# Redesigning a minibinder against a bacterial HU protein

The binder covered a surface of helices, strands and loops on a bacterial HU family DNA-binding protein, where hydrophobic side chains lay among many lysines.

Target sequence: MRTIGKDDLAEGIKDKTGMPFTQAKAAVEEVLDRIKKAMAAGGEVTVRGFGTFSVKETKARAGRNPKTGEAIQIPAGKKVVFKPGKDLKF

Starting binder, 93 residues: HEVELDFDVEKLINAKTGEELAKVIEQGVESAEKEIEKSENSEAREMAEEHLEEAEKAAEEAKKNGDKGMKEIIDNAFLAIMLIMIVLAAYNS

A model of the two together, with the target as the first chain:
């Protein structure tokens, strides 16, 4: 299975619309930028039918160093969550 | 149904050095690898592994290039990890 990158997405837009590749790539980058920024701010990104990306925070908690067994502080973190929409099927 | 990964998008887009960027990507890669191993669907695993390889490549490029080309590396890593989540979620319903 071939992976898809920004250039592949831009080429598809160019082929479908006839716009220049550089314009198509800029559009792809703008979409990615908006998604990244929304998620970095803790927001949701929903594409109806496709799915929803969201962010979940984890709290700092006590843990253990697996090599020494010493108690350590596990820092707070963030998880990304994707919930598929009804039109996303394989 | 849902897929969750330990991947900090805020740290990803705010990374200031290639080393910092690589650490964020590697955390996401490690988390994604664990989720891929849980999947019982061989097609989903194969598709997700291909995107995992792209994310690993982005992490190595971050280490190698230092501060150069960070926007492209960030975009490639983000897209790869998002695609892993999409594939796993779509097959694990």

All structures and binding effects described here were inferred by computation, and none was observed experimentally. Each round changed the binder and compared the result with the running best, initially the starting design.

## Round 1: E to R at position 2

This change in the binder's opening loop was predicted to be harmless, but was not kept. Arginine rested against target V81 and K83 as glutamate had, suggesting that charge mattered little here.

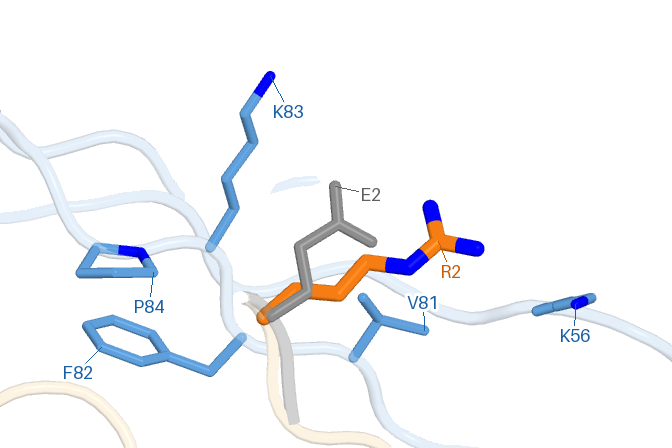
E to R at position 2 near target V81 and K83, with the old side chain gray, the new one orange and target residues blue. These views use one predicted model apiece and draw its polar contacts as dashes; a bond that most other predictions lack is treated as absent in the text.

## Round 2: N to H at position 76

The modelled interface held level after this helix 4 change, so N76 stayed. Asparagine only grazed target K6, and histidine found no lasting partner.

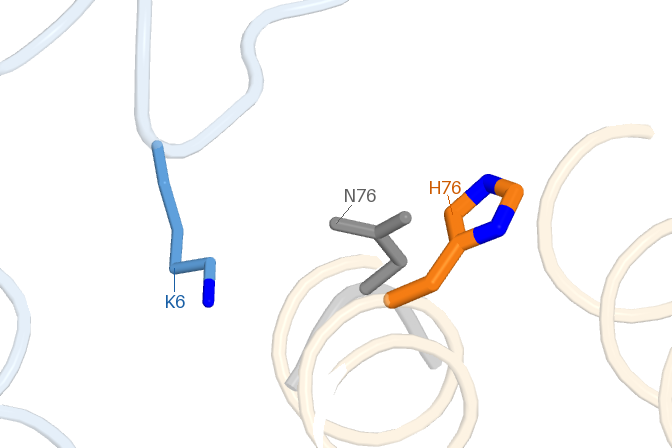
N to H at position 76, beside target K6.

## Round 3: K to A at position 71

Alanine at this helix 4 site performed about equally in silico and was not adopted. Lysine had formed a salt bridge with target D33 while lying near the like charges of target K6 and K36. Losing attraction and repulsion together may have cancelled out.

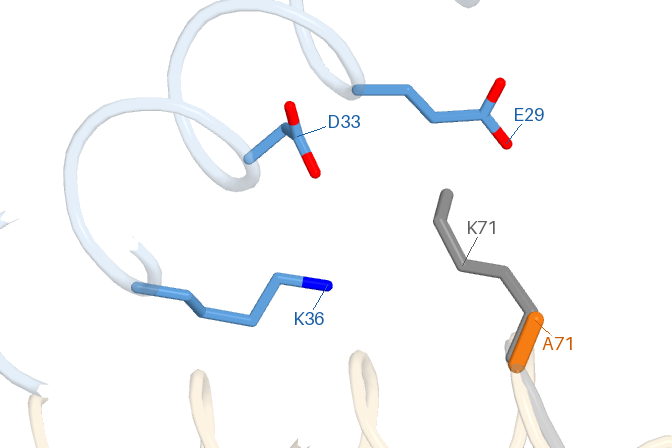
K to A at position 71, with target E29, D33 and K36.

## Round 4: H to Y at position 51

This helix 3 change was predicted to be helpful and became the running best. Both rings lay against target T3, but tyrosine added a hydrogen bond to the backbone of target I4, plausibly through its longer reach. The gain came despite binder F7 losing its backbone hydrogen bond with target K78.

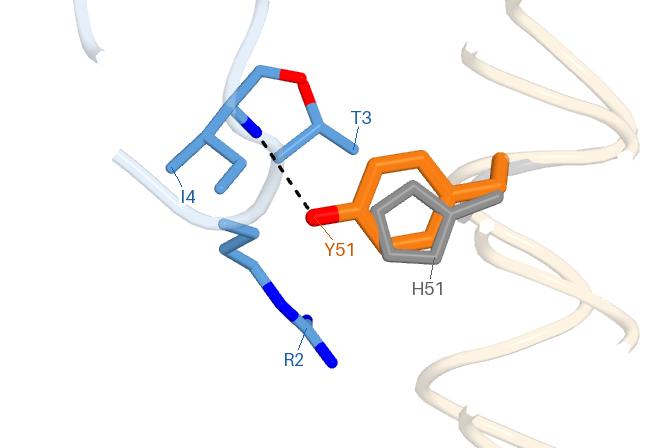
H to Y at position 51, with target R2, T3 and I4.

## Round 5: A to G at position 90

The modelled interface improved with glycine late in helix 4, and the change was carried forward. Alanine had packed against target L88 and F90, which glycine only brushed, while binder S93 gained a hydrogen bond to the backbone of target L88. Removing the methyl group may have let the binder's tail settle better.

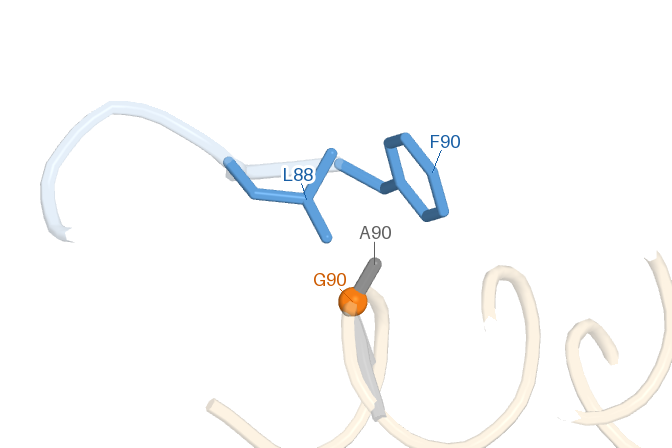
A to G at position 90, with target L88 and F90.

## Round 6: E to Y at position 50

This helix 3 variant underperformed in silico and was dropped. Glutamate had skimmed target R2 and T3, whereas tyrosine packed against target M1 and T3. The added contact did not explain the setback.

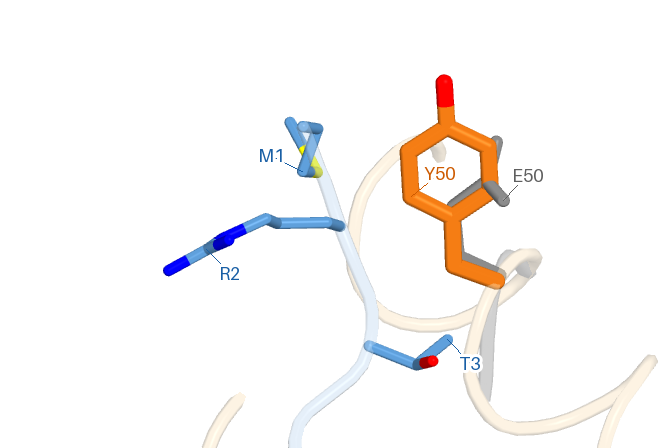
E to Y at position 50, with target M1, R2 and T3.

## Round 7: E to R at position 2, V to L at 9, E to W at 10, Y to N at 51

The modelled interface deteriorated sharply, and the set was discarded. In helix 1, L9 exchanged contact with target K36 for V80, and W10 gave up a salt bridge with target K78. Binder N51 lost the hydrogen bond to target I4, and binder R2 sat near the like charge of target K83. Arginine alone had been tolerated, but the blame could not be apportioned.

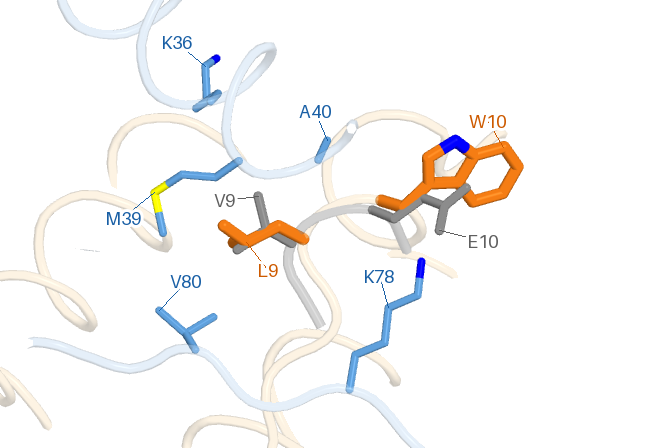
V to L at position 9 and E to W at 10, with target K36, M39, A40, K78 and V80.

## Round 8: E to I at position 4, D to L at 8, Y to H at 51, K to Y at 71

Together these were predicted to be very harmful and were rejected. The variant could not be placed reliably on the target, leaving its contacts unknown. It removed side chains that had formed salt bridges with target K56 and K79 (binder E4, in the strand) and D33 (binder K71), along with Y51 and the loop aspartate beside target K78.

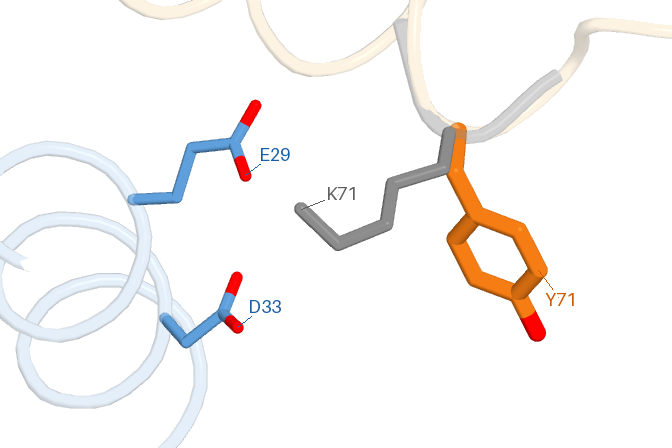
K to Y at position 71 near target E29 and D33, with the variant laid onto the earlier design's pose.

## Round 9: I to G at position 13, E to A at 72, Y to H at 91, S to E at 93

This combination underperformed badly in silico and was set aside. Glycine in helix 1 lost the packing against target K36 and A40, A72 lost a salt bridge with target K6, and E93 lost the tail's hydrogen bond to target L88. H91 still met target F90. Any of the changes could have contributed.

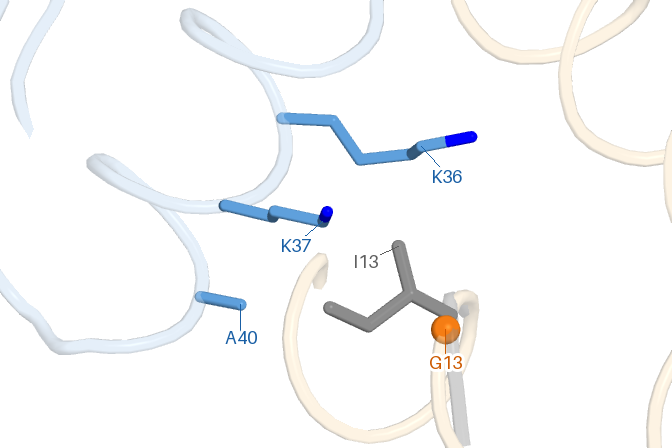
I to G at position 13, with target K36, K37 and A40.

## Round 10: E to K at position 46

Reversing this helix 3 charge was predicted to be harmless, and the running best stood. Neither side chain held a persistent contact with the target.

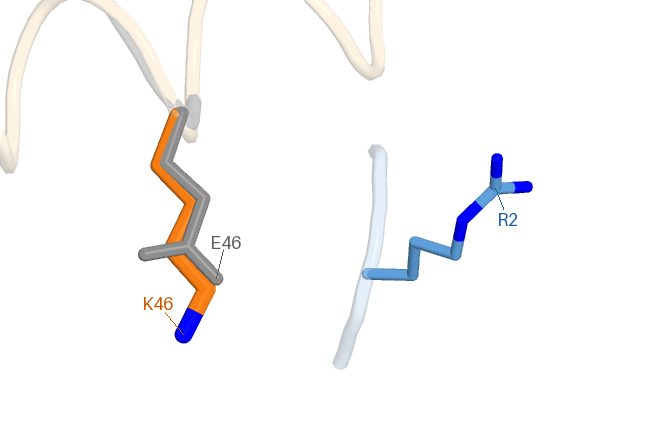
E to K at position 46, with target R2.

## Round 11: E to D at position 2, V to L at 9, E to A at 46, F to W at 78

A large deterioration of the modelled interface ruled out this set. Binder D2 lost target V81, L9 added target V80, and A46 stayed out of contact. In helix 4, W78 met the same target residues as phenylalanine had: L32, I35, K36 and M39. Binder E10 and I13 lost target A40, and Y51 lost its hydrogen bond. The larger side chains may have crowded their shared patch, though neither was tested alone.

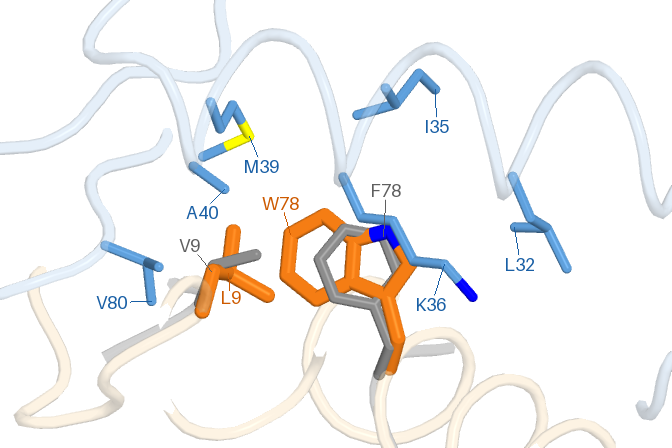
F to W at position 78 and V to L at 9, with target L32, I35, K36, M39, A40 and V80.

## Round 12: L to V at position 79

This helix 4 change was predicted to be strongly harmful, so leucine remained. It had reached target G5, K6 and L9, whereas valine met only target L32. The hydrogen bonds from binder Y51 and S93 also vanished, suggesting that the shorter, beta-branched residue altered how the helix sat.

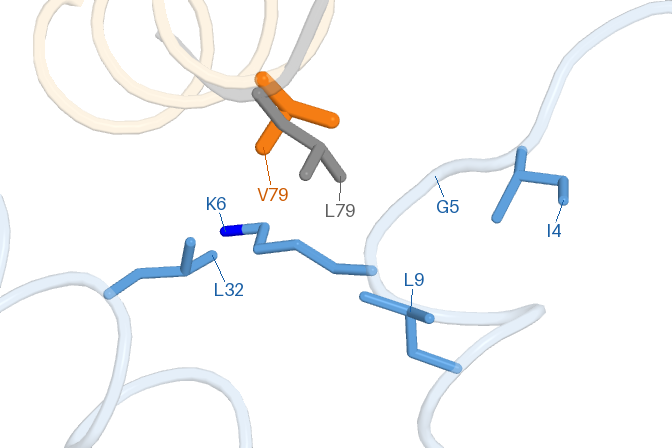
L to V at position 79, with target I4, G5, K6, L9 and L32.

## Round 13: D to Q at position 6

The modelled interface was essentially unchanged by this strand change, which was not retained. Both side chains leaned on target K79. Binder S93 lost its hydrogen bond, so that bond alone was apparently not decisive.

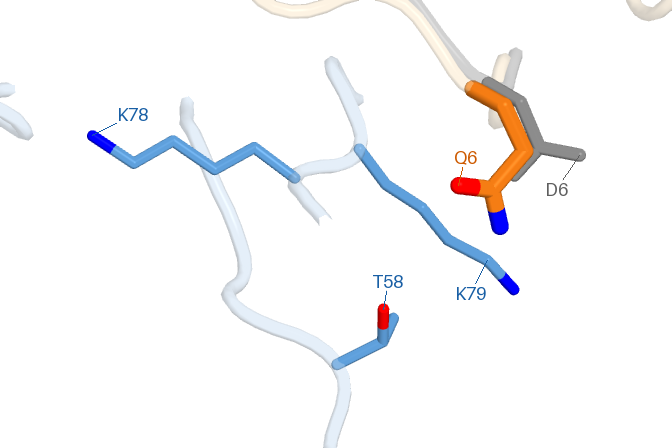
D to Q at position 6, with target T58, K78 and K79.

## Round 14: Y to H at position 51

Restoring histidine underperformed in silico, and tyrosine stayed. Histidine kept target T3 but lost both the packing and the hydrogen bond at target I4, supporting the interpretation of round 4.

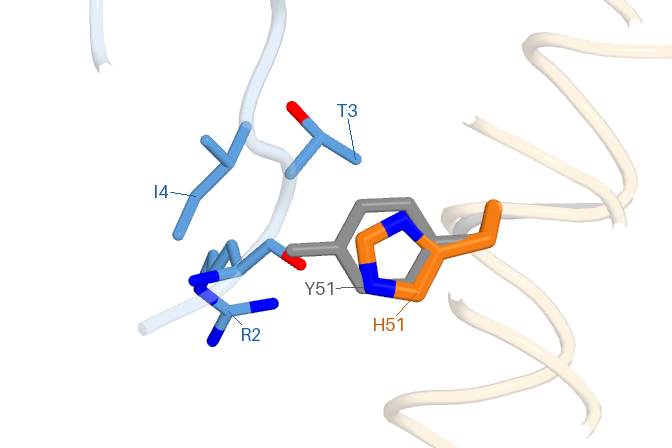
Y to H at position 51, with target R2, T3 and I4.

## Round 15: E to F at position 2, D to L at 8, F to I at 78, Y to E at 91

These changes were predicted to be severely harmful and were abandoned. No dependable binding arrangement emerged. Acidic loop residues beside target K83 and K78 had become hydrophobic, and the rings against target M39 and F90 were gone, but no single cause could be identified.

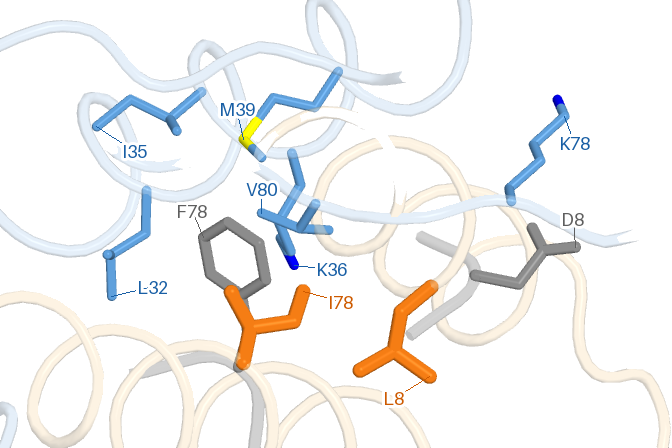
F to I at position 78 and D to L at 8 near target I35, M39 and K78, with the variant laid onto the earlier design's pose.

## Round 16: E to W at position 72

With tryptophan at this helix 4 site, the modelled interface deteriorated greatly, so glutamate was kept. The salt bridge with target K6 disappeared with nothing to replace it, and binder L79 also lost K6. That pairing probably outweighed glutamate's repulsion from target E29.

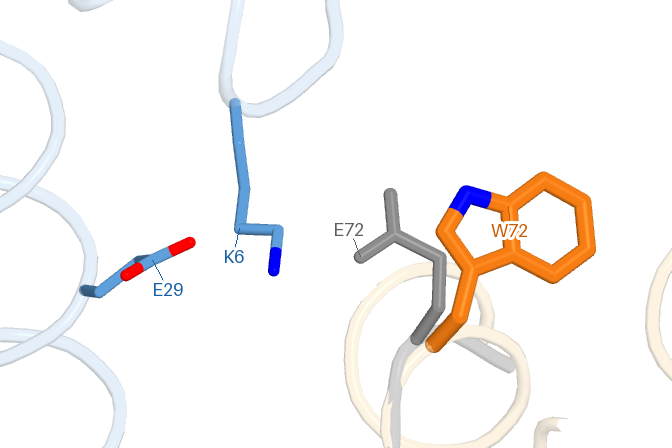
E to W at position 72, with target K6 and E29.

## Round 17: Y to I at position 91

Isoleucine at the end of helix 4 was predicted to be harmful and was not kept. It still touched target F90, though perhaps less favorably than an aromatic ring. Binder L79 lost target K6, and S93 lost its hydrogen bond.

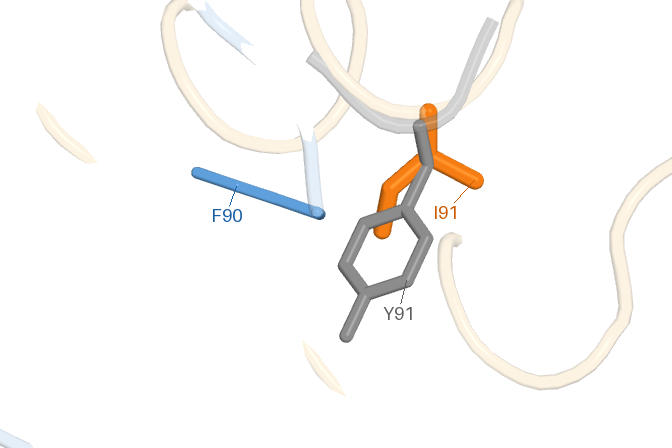
Y to I at position 91, beside target F90.

## Round 18: H to S at position 1, F to L at 7, E to L at 50, S to Q at 93

This set outperformed the running best in silico and replaced it. In the tail, Q93 kept the hydrogen bond to target L88, added one to the backbone of target G85 and packed against target P84. Loop residue L7 retained target V80 and restored the backbone hydrogen bond with target K78. Binder G90 gained a backbone hydrogen bond with target F90, while binder E4 lost its salt bridge with target K79. S1 and L50 made only glancing contact. The new backbone bonds may explain the gain, but no change was isolated.

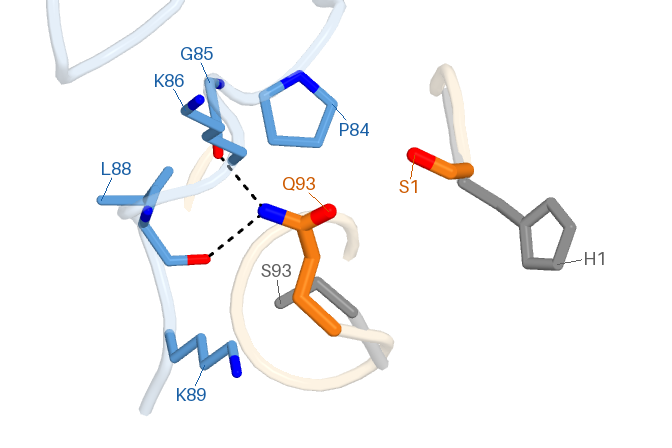
S to Q at position 93 and H to S at 1, with target P84, G85, K86, L88 and K89.

## Round 19: D to H at position 75

The modelled interface deteriorated with this helix 4 change, and aspartate stayed. Its salt bridges with target K6 and K36 gave way to hydrogen bonds with target K6, D33 and K36. A largely neutral histidine probably suited the lysines less well, even though it avoided repulsion from target E29 and D33.

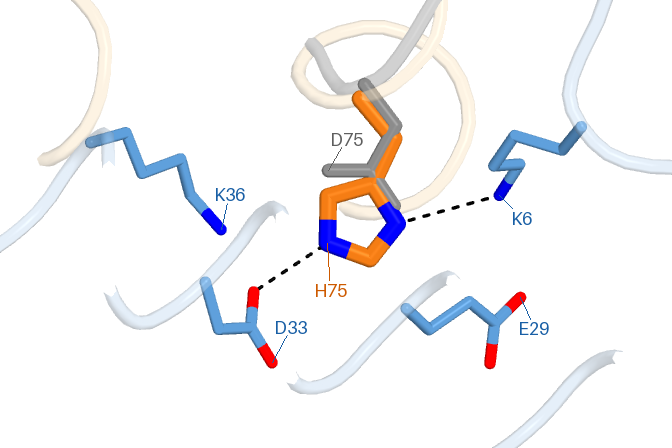
D to H at position 75, with target K6, E29, D33 and K36.

## The best design

The round 18 design was the best overall, far outperforming the start in silico with a confidently predicted interface. It carried S1, L7, L50, Y51, G90 and Q93.

Final sequence: SEVELDLDVEKLINAKTGEELAKVIEQGVESAEKEIEKSENSEAREMAELYLEEAEKAAEEAKKNGDKGMKEIIDNAFLAIMLIMIVLAGYNQ

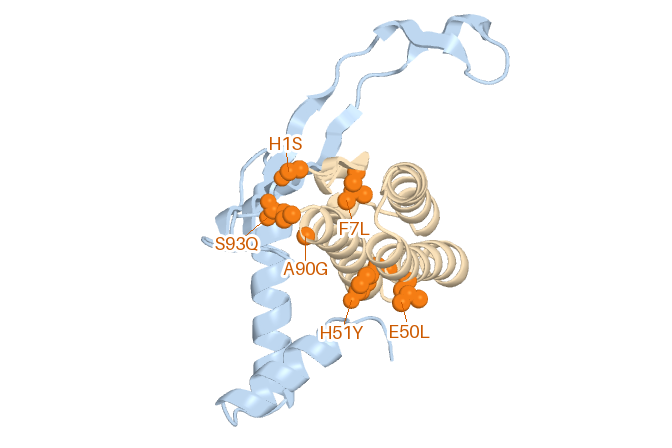
The final complex, with the target pale blue, the binder pale orange and side chains that differ from the start as orange spheres.

## What this target wants from a binder

The predictions favored a hydrophobic face on helix 4, with leucine at binder position 79 reaching target G5, K6 and L9, and tyrosine at 91 against target F90. Binder F78, M82, M85 and I86 completed that face, and V9 and I13 covered the patch around target K36 and A40, though none was tested alone.

Acidic residues were favored at binder position 72, facing target K6, and at 75, facing target K6 and K36. The models also favored tyrosine at 51, reaching the backbone of target I4, and glycine at 90. In the best design, binder residues 3, 5 and 7 paired with the backbone of target F82, V80 and K78, while Q93 held the target loop at G85 and L88.

Binder positions 2, 6, 46, 71 and 76 tolerated the single changes tried. The predictions argued against shortening L79, replacing the acids at 72 and 75, placing tyrosine at 50, and changing several established contacts at once.